Fitting a nanobody to a fatty-acid binding protein

The site considered here mixes greasy side chains with charged ones and with loops whose backbone groups are open to hydrogen bonding. A binder has to cover the nonpolar parts without leaving the polar parts cut off from water and short of partners. The target is a cytosolic fatty-acid binding protein domain from Elasmobranchii, the sharks and rays, and the binder is a nanobody of 118 residues.

Target sequence: MAFNGKYELESQENFEPLMKALGLSDNIIEKYKDLSNVIELTQNGNSFQATYNYGSKAITNDFTIGQESEFLSFTGHRVKALAKLEGENKLVITMDGLTATMDLSGDKIIETMSNGEITAKKIWKRI

Starting nanobody: QVQLVEYGGGSVQAGGYLRLSCVASGSEDSPYGMGWYRQAPGKERELVASIVWLDITDYADSVKGRFTISRDNAKNTVYLQMNSLKPEDTAVYYCAALVNKGKVYLYWGQGTQVTVSS

Predicted complex (target, then binder):
């Protein structure tokens, strides 16, 4: 399906300010920057599996469009999340206090994550 | 609401060791970060050590190599192993937890006294 594939982080902005707003120390934030960032997405119709790899650890979330599910966030916090698919190429995921989007454009995904005041952006490239 | 209770404080001689623990209850399965702070008389509260779910840790420079933070999610507990204690480690030690419920909340325990005599 359109989102299927492995993606490697190409660039990012404002992730540090967002992490600071979540109360993480500068040293914790720096250590996150040292972790490998690869995502793997599998799409079968309206059902998705998203895996974020952080070196030897990974976070995998299974979700279906329109159905509330429990996500494990990058800090290990469990949150209720609801995913919407806008057209065929844009996921909008609403979580407690955060909104994430994934916009598929060619061989790249433009990901945003926002707490309403700070919007972090990552560009992922298909590998 | 998260409630934090510290254990393991006390008095030891310099060069000794103590192990602090902090038990979280309530919405503990929500905390994404936990840590230890300390406050000596007349000084500001300072971070000693913190840990997030991926076991990423942070330590104050003054305790690196002597203190170790760890956690046991099955027991809802975070630990601080304090080795090679010095008189300047004397303080009230507070457990802290970060929780996201639409906003970021920082919860504190009541504190436990650590006294290191020369």
């Amino acid at each position: 399906m359109a989102f299927n594939g492995k993606y490697e982080l190409e660039s990012q902005e404002n992730f540090e300010p967002l992490m600071k707003a979540l109360g993480l120390s500068d040293n914790i934030i720096e250590k996150y920057k040292d972790l490998s960032n690869v995502i793997e997405l599998t799409q079968n119709g309206n059902s998705f599996q998203a895996t974020y790899n952080y070196g030897s650890k990974a976070i995998t979330n299974d979700f279906t469009i329109g159905q509330e599910s429990e996500f494990l966030s990058f800090t290990g916090h469990r949150v209720k999340a609801l995913a919407k698919l806008e057209g065929e190429n844009k996921l909008v995921i609403t979580m407690d206090g955060l909104t994430a989007t994934m916009d598929l454009s060619g061989d790249k995904i433009i990901e945003t994550m926002s707490n309403g005041e700070i919007t972090a952006k990552k560009i992922w490239k298909r590998i | 609401q998260v409630q934090l209770v510290e254990y393991g404080g006390g008095s030891v001689q310099a060069g000794g060791y103590l192990r602090l623990s902090c038990v979280a209850s309530g919405s503990e399965d929500s905390p994404y970060g936990m840590g230890w702070y300390r406050q000596a008389p007349g000084k500001e509260r300072e971070l000693v050590a913190s840990i997030v779910w991926l076991d990423i840790t942070d330590y104050a420079d003054s305790v690196k190599g002597r203190f170790t933070i760890s956690r046991d999610n099955a027991k809802n507990t975070v630990y601080l192993q304090m080795n090679s204690l010095k008189p300047e480690d004397t303080a009230v030690y507070y457990c802290a937890a970060l929780v996201n419920k639409g906003k970021v909340y920082l919860y504190w325990g009541q504190g436990t006294q650590v006294t290191v005599s020369s």

Residues are numbered sequentially along each chain, not by an antibody scheme. Every structure and every effect on binding here comes from a computer prediction, not a measurement.

All three of the nanobody's binding loops reach the site at the start. CDR1 lies against the target's Leu22, Leu24, Thr75 and His77, CDR2 stretches from the target helix carrying Ile28 and Lys31 to the neighboring strands, and CDR3 touches the target's Leu22 and Gly23. Each variant is made from the running best and compared with it.

We begin with L98K, in CDR3, where the binder's Leu98 rests against the target's Gly23. Predicted binding is greatly diminished by the edit. The variant cannot be placed reliably on the target, so no contacts are available to explain the drop, and the result speaks only for lysine in this particular sequence. The starting design remains the running best.

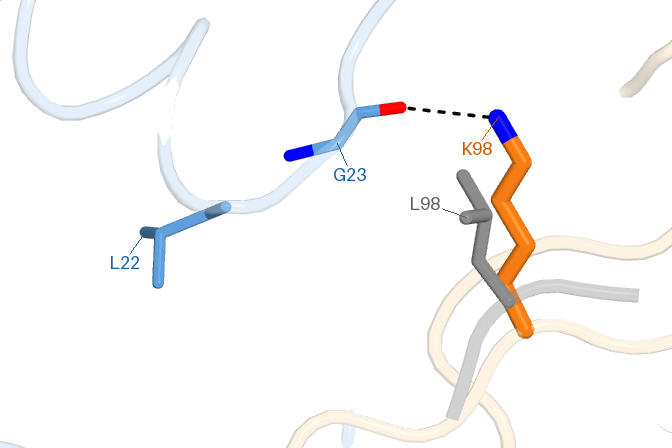
The binder's L98K edit beside target Leu22 and Gly23, with the old side chain in gray, the new one in orange and target residues in blue. These views use one predicted model apiece and draw its polar contacts as dashes; only those that persist from model to model count as bonds in the text.

The next variant pairs D29S and G33L in CDR1. The binder's Asp29 only grazes the target's Arg78, and its Gly33 has no lasting contact. The computed call is improved binding. The new Ser29 hydrogen-bonds to the target's Asp96, and Leu33 brushes the target's Leu24 and Ile28. Meanwhile, the binder's Val52 and Leu54 leave the target's Tyr32, and its Asp55 loses a salt bridge to the target's Lys57. Removing a negative charge near an aspartate could help, as could adding a nonpolar side chain beside a greasy patch, but the effects cannot be separated. Both edits are carried forward.

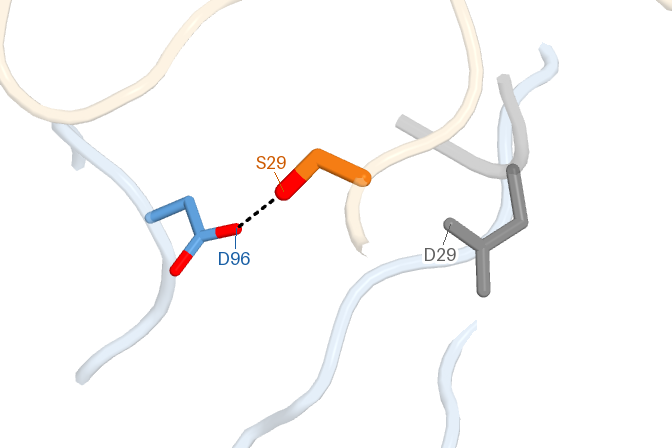
The D29S edit near target Asp96, with the old binder laid onto the new pose.

S30Y and D58W introduce aromatic rings in CDR1 and CDR2. The binder's Ser30 lightly touches the target's His77 and Arg78, while its Asp58 hydrogen-bonds to the target's Ser25 and Asn27 and lies against Asn27 and Ile28. The short version: likely much worse binding. No dependable pose emerges. Tryptophan cannot accept hydrogen bonds as a carboxylate does, and either ring might be too bulky, though neither edit can be singled out. Both are dropped.

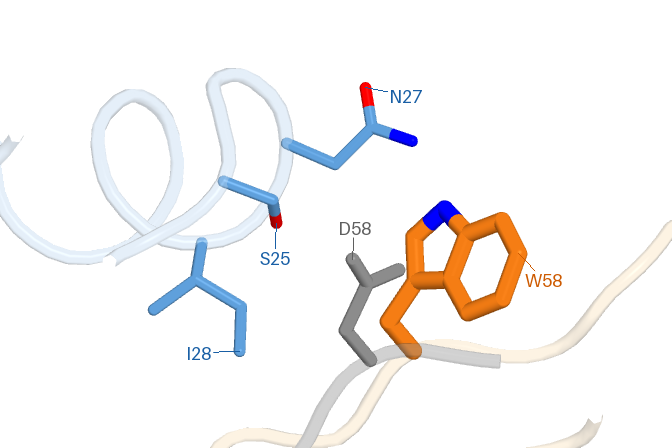
The D58W edit with target Ser25, Asn27 and Ile28.

L33M and V104L each exchange one nonpolar side chain for another. The binder's Leu33 is just within reach of the target's Leu24 and Ile28, and its Val104, in CDR3, sits on the target's Leu22. In this variant, modelled recognition of the target is far poorer than in the running best. The placement is too uncertain to reveal a cause, but even conservative exchanges can evidently upset a prediction. Neither edit is kept.

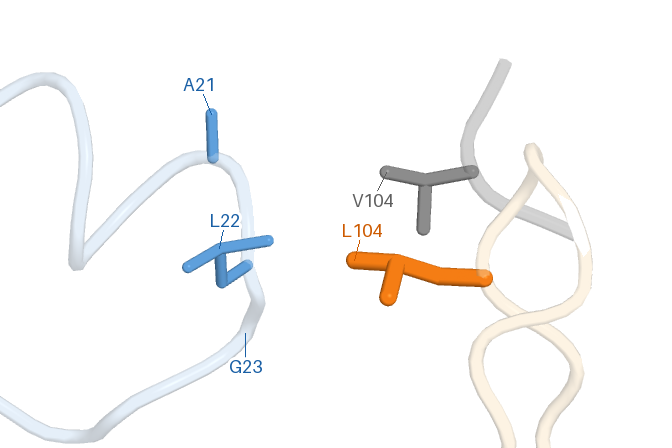
The V104L edit with target Ala21, Leu22 and Gly23.

Now take T57D with N100L. The binder's Thr57, in CDR2, hydrogen-bonds through its backbone to the target's Lys31, and its Asn100, in CDR3, bonds to the backbone of the target's Asp96. With these edits, the binder is expected to bind more tightly. Asp57 keeps the backbone bond and adds a salt bridge to the same lysine. Leu100 gives up the hydrogen bond and settles against the target's Leu22, Gly97 and Leu98. The backbones of the binder's Asp55 and Gly102 also gain bonds to the target's Lys31 and Asp96, respectively. Charge pairing and nonpolar burial are both plausible contributors, and the edits enter the running best together.

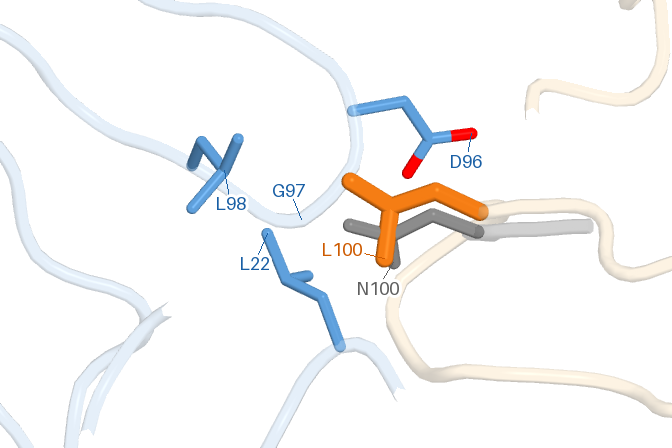
The N100L edit with target Leu22, Asp96, Gly97 and Leu98.

Here E28G is examined, removing a CDR1 glutamate that forms a salt bridge with the target's Lys80. Predicted binding is essentially unaffected. Gly28 makes no stable contact, which suggests that the bridge is worth little, as is common when water competes for both charges. The running best keeps Glu28.

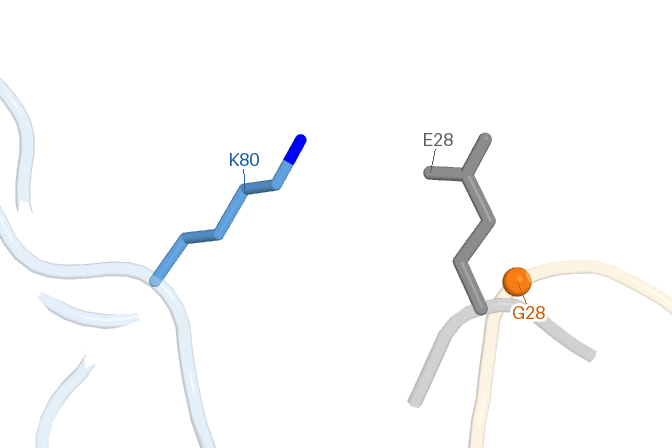
The E28G edit with target Lys80.

W53A replaces a CDR2 tryptophan that lies across the target's Tyr54, Lys57, Ile59, Thr75 and Gly76. The prediction is improved binding relative to the running best. Ala53 sits against the target's Gly76 and His77 and makes a backbone-to-backbone hydrogen bond with its Thr75. The binder's Leu54 also bonds to that backbone and gains contact with the target's Tyr54 and Ile59, although the binder's Asp55 loses its bond to the target's Lys31. The large ring probably kept the loop from pairing closely with the target, so extensive contact need not mean a good fit. W53A is carried forward.

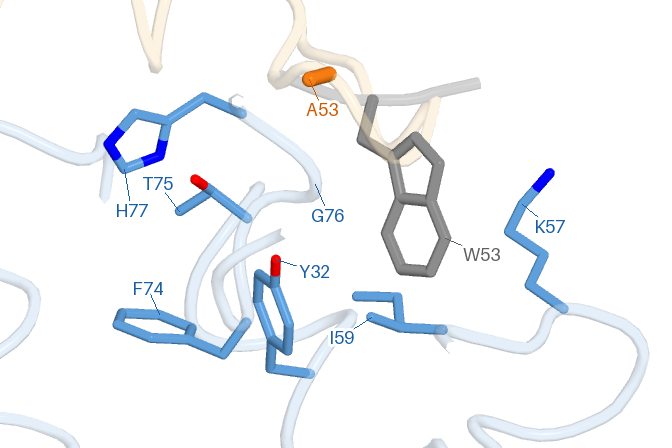
The W53A edit with target Tyr32, Lys57, Ile59 and Phe74 through His77.

L98Q puts a neutral, polar side chain where the binder's Leu98 meets the target's Gly23. In short, binding is likely about the same. Gln98 only skims the target's Leu22 and Gly23, so the leucine's packing seems to contribute little in this design. The edit is not adopted.

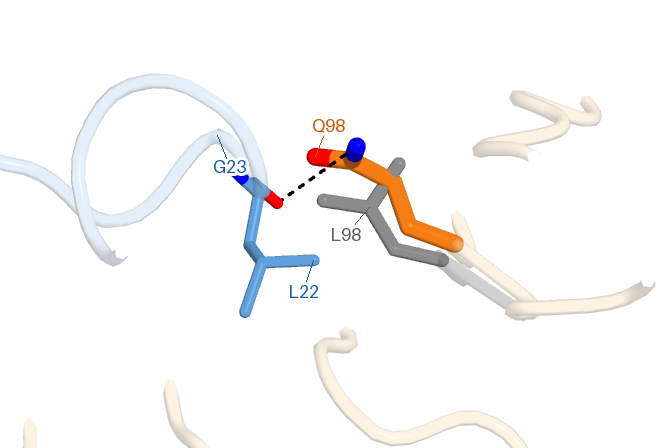
The L98Q edit with target Leu22 and Gly23.

D57T and L98K come together, replacing the binder's Asp57, which pairs with the target's Lys31, and its Leu98, which touches the target's Gly23. In this variant, predicted recognition is about equal to that of the running best. Thr57 loses the salt bridge but retains the backbone bond, and Lys98 hydrogen-bonds to the backbone of the target's Gly23. The changes may offset each other, or both may be minor. L98K was very costly in the starting design, so its effect appears to depend on the surrounding sequence. The running best stands.

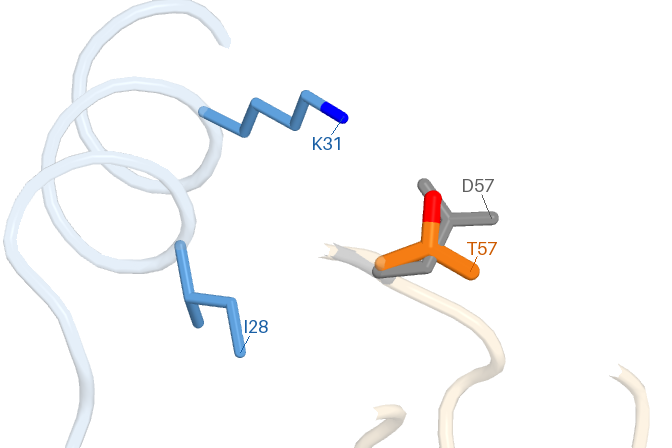
The D57T edit with target Ile28 and Lys31.

Consider S30T with L100H. The binder's Ser30 lies against the target's Arg78 and bonds to its backbone through both main chain and side chain, while the binder's Leu100 covers the target's Leu22, Gly97 and Leu98. With these edits, the binder is expected to bind about as tightly. Thr30 retains only the side-chain bond, and framework Asn73 loses its backbone bond to the same arginine. His100 leaves the target's Leu22 but stays on its Gly97 and Leu98 and bonds to its Asp96 backbone. That new bond may compensate for the losses. Neither edit is retained.

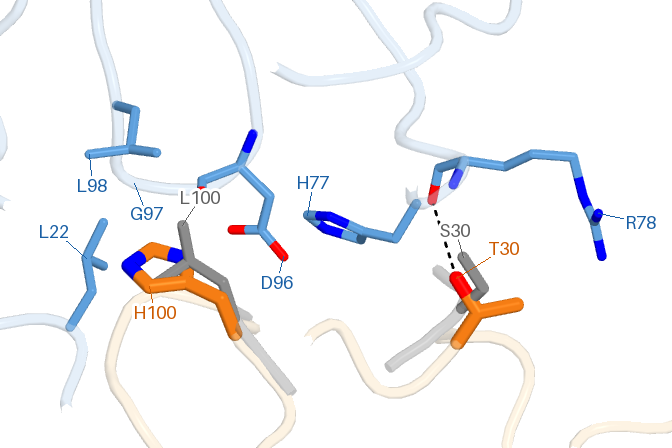
The L100H and S30T edits with target Leu22, His77, Arg78 and Asp96 through Leu98.

Here the edit is Y32A, in CDR1. The binder's Tyr32 nestles among the target's Leu22, Leu24, Thr75 and His77 and hydrogen-bonds to the Leu22 backbone. Computed binding is diminished. Ala32 reaches only the target's His77. In CDR3, Leu100 slips off the target's Gly97 and Leu98, and Gly102 loses its bond to the target's Asp96, which bonds to the binder's Ser29 instead. The tyrosine probably both fills a hollow and helps hold CDR3 in position, and it stays.

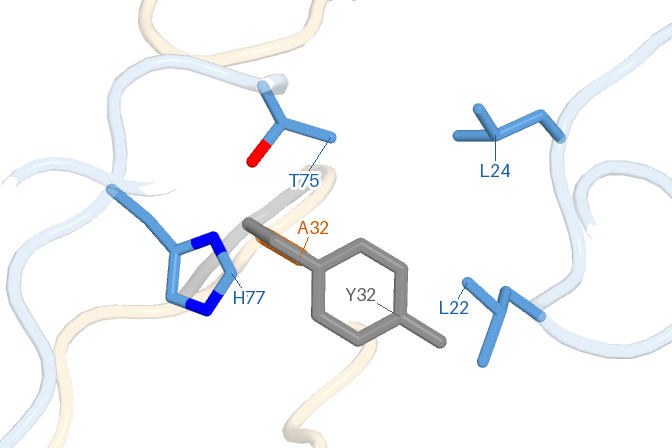
The Y32A edit with target Leu22, Leu24, Thr75 and His77.

L33F and A53V are tried together. The binder's Leu33 now rests on the target's Leu24, and its Ala53 bonds to the target's Thr75 backbone while touching Gly76 and His77. In this variant, modelled recognition is poorer than in the running best. Both new residues keep those contacts, and the binder's Leu54 gains some, but the target's Arg78 loses its bonds to the binder's Ser30 side chain and Asn73 backbone. Added bulk at either position may nudge the binder out of alignment. The pair is discarded.

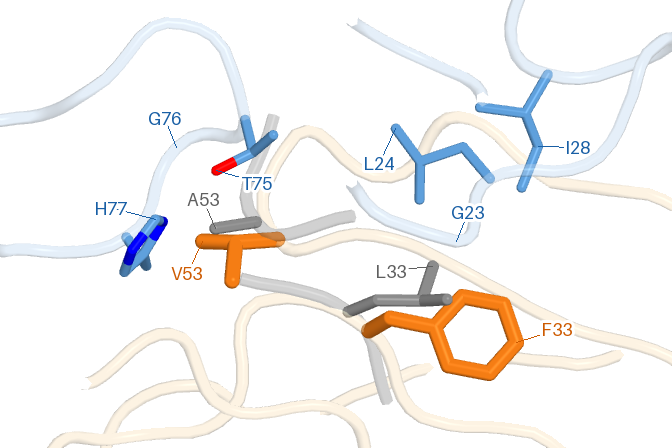
The A53V and L33F edits with target Gly23, Leu24, Ile28 and Thr75 through His77.

L54I and L100Y alter leucines in CDR2 and CDR3. The binder's Leu54 touches the target's Tyr54, Lys57 and Ile59 and bonds to its Thr75 backbone, while Leu100 lies over the target's Leu22, Gly97 and Leu98. With these edits, binding is expected to be about as tight. Ile54 keeps the backbone bond and trades contact with the target's Lys57 for its Tyr32 and Thr75. Tyr100 extends to the target's Asp96, whose backbone now pairs with that of the binder's Gly102. Both positions seem able to accommodate another shape, and the running best is unchanged.

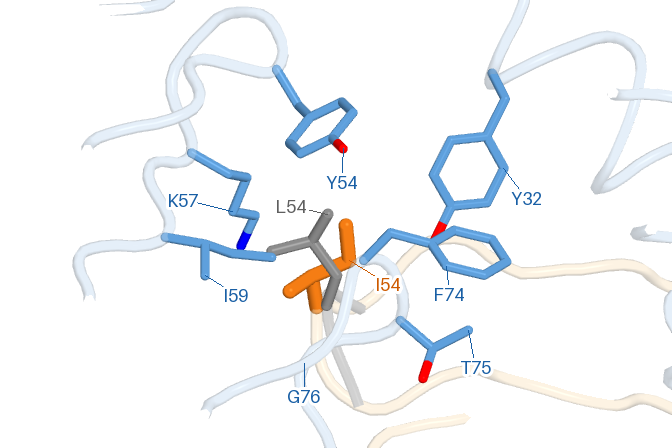
The L54I edit with target Tyr32, Tyr54, Lys57, Ile59 and Phe74 through Gly76.

V52S and D58G both fall in CDR2. The binder's Val52 presses on the target's Ile28 and Thr75, and its Asp58 bonds to the target's Ser25 and Asn27 while touching Ile28. Predicted binding is sharply diminished. Ser52 and Gly58 make only glancing contacts. The binder's Tyr32 also comes off the target's Leu24, and bonds to the target's Arg78 are lost, while new contacts from the binder's Leu54 and Tyr59 do not make up the difference. Lost nonpolar packing, lost carboxylate hydrogen bonds or both could be responsible. The edits are dropped.

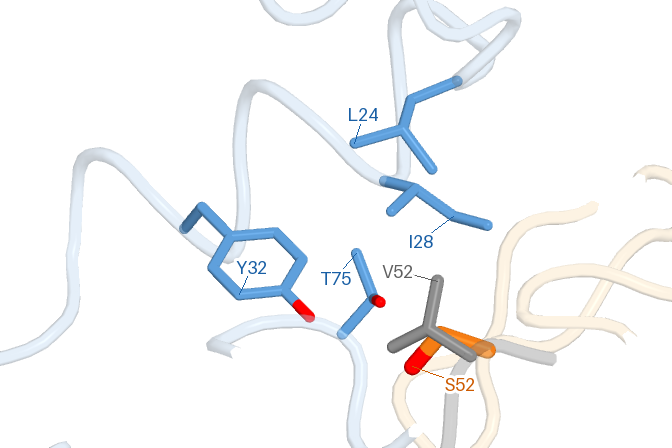
The V52S edit with target Leu24, Ile28, Tyr32 and Thr75.

E28W places a large ring where the binder's Glu28 pairs with the target's Lys80. The computed call is binding about unchanged. Trp28 lies against the target's Glu70 and Lys80, and its backbone bonds to the target's Arg78. These contacts apparently offer no more than the salt bridge does, and the edit is set aside.

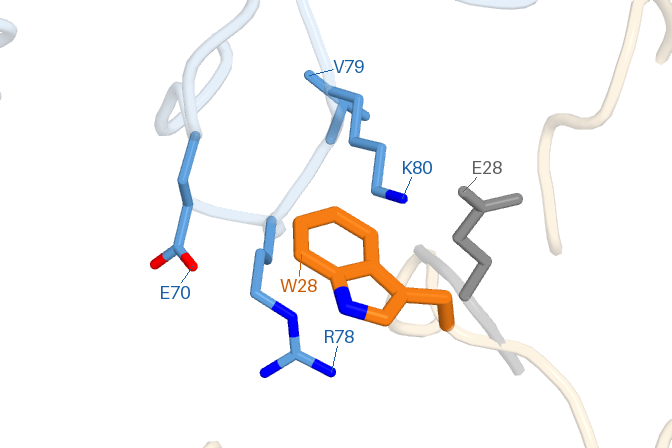
The E28W edit with target Glu70, Arg78, Val79 and Lys80.

E28T swaps that same partner of the target's Lys80 for a small polar residue. The short version: likely no real change. Thr28 finds no consistent partner on the target. With glycine, tryptophan and threonine all faring like glutamate, this position probably contributes little. Glu28 remains.

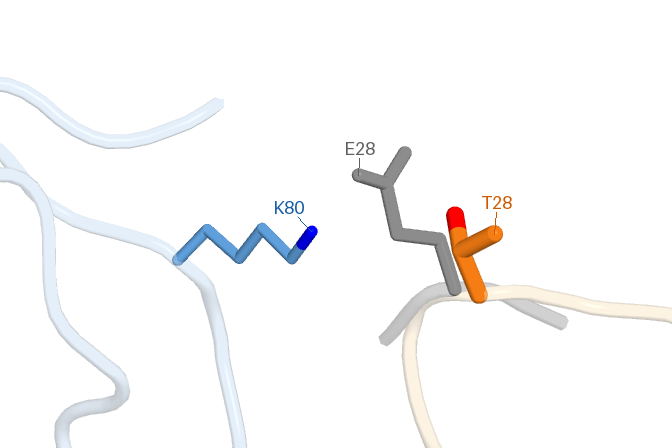
The E28T edit with target Lys80.

P31H and G102R change CDR1 and CDR3. The binder's Pro31 grazes the target's His77, and the backbone of its Gly102 bonds to the target's Asp96. In this variant, predicted recognition is poorer than in the running best. His31 remains a marginal contact, while Arg102 loses the bond and merely brushes the target's Gly97, whose backbone now pairs with the binder's Lys101. The binder's Leu54 also leaves the target's Tyr54, and its Asn73 loses the bond to the target's Arg78. Proline restricts a backbone and glycine permits unusual turns, so either edit might reshape a loop. Neither is kept.

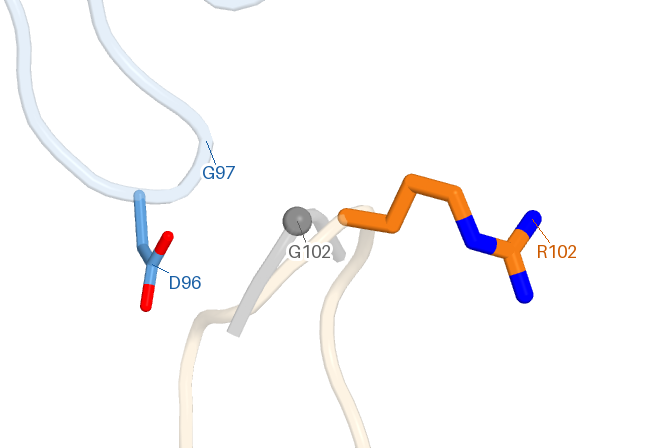
The G102R edit with target Asp96 and Gly97.

L100N and K101R are neighbors in CDR3. The binder's Leu100 covers the target's Leu22, Gly97 and Leu98, and its Lys101 just reaches the target's Asp96. With these edits, the binder is expected to bind about as tightly. Asn100 touches only the target's Gly97, Arg101 stays peripheral, and the binder's Gly102 loses its bond to the target's Asp96. The contacts do not explain why these losses cost so little, and the result cautions against crediting Leu100 alone for the earlier gain. The edits are not carried forward.

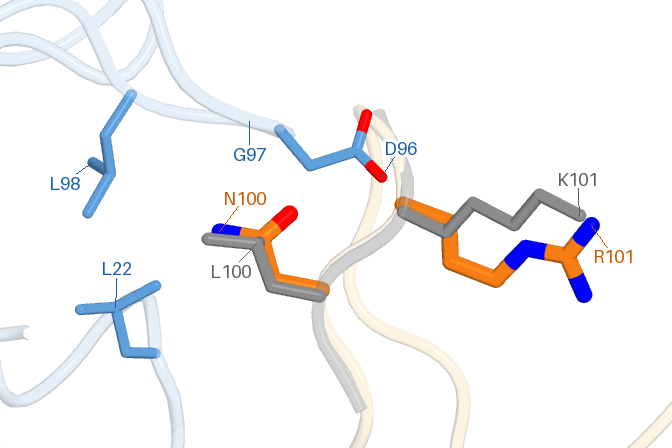
The L100N and K101R edits with target Leu22, Asp96, Gly97 and Leu98.

The best design overall carries D29S, G33L, W53A, T57D and N100L. It is predicted to bind far better than the starting nanobody, and its interface is modelled with confidence.

Final nanobody: QVQLVEYGGGSVQAGGYLRLSCVASGSESSPYLMGWYRQAPGKERELVASIVALDIDDYADSVKGRFTISRDNAKNTVYLQMNSLKPEDTAVYYCAALVLKGKVYLYWGQGTQVTVSS

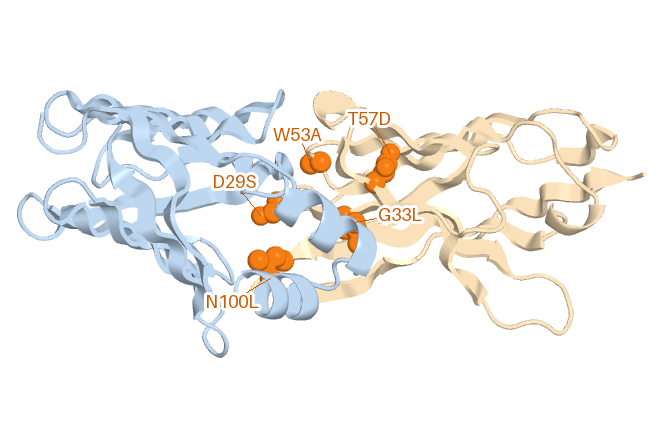
The whole final complex, with the target in pale blue, the binder in pale orange and side chains that differ from the start as orange spheres.

For this target, the predictions favor a tyrosine at binder position 32, with its ring among the target's Leu22, Leu24, Thr75 and His77. They favor a small side chain at binder position 53, where alanine appears to let CDR2 pair with the target's Thr75 backbone, followed by leucine or isoleucine at 54 to cover the target's Tyr54 and Ile59. Positions 32 and 53 have the clearest evidence, since each is edited alone.

On the less direct evidence of paired edits, the predictions favor keeping the binder's nonpolar Leu33, Val52 and Val104 at their present sizes, its Asp58 facing the target's Ser25 and Asn27, and its Pro31 and Gly102 in their loops. A small hydroxyl side chain at binder position 30 suits the target's Arg78 backbone. Aspartate at 57 and leucine at 100 complement their surroundings but appear replaceable, and binder positions 28, 98 and 101 also allow some variety in the improved design. The changes to avoid are those that remove the binder's Tyr32 ring, add bulk at 53, or strip CDR2 of its packing and hydrogen bonds around the target's Asn27 and Ile28.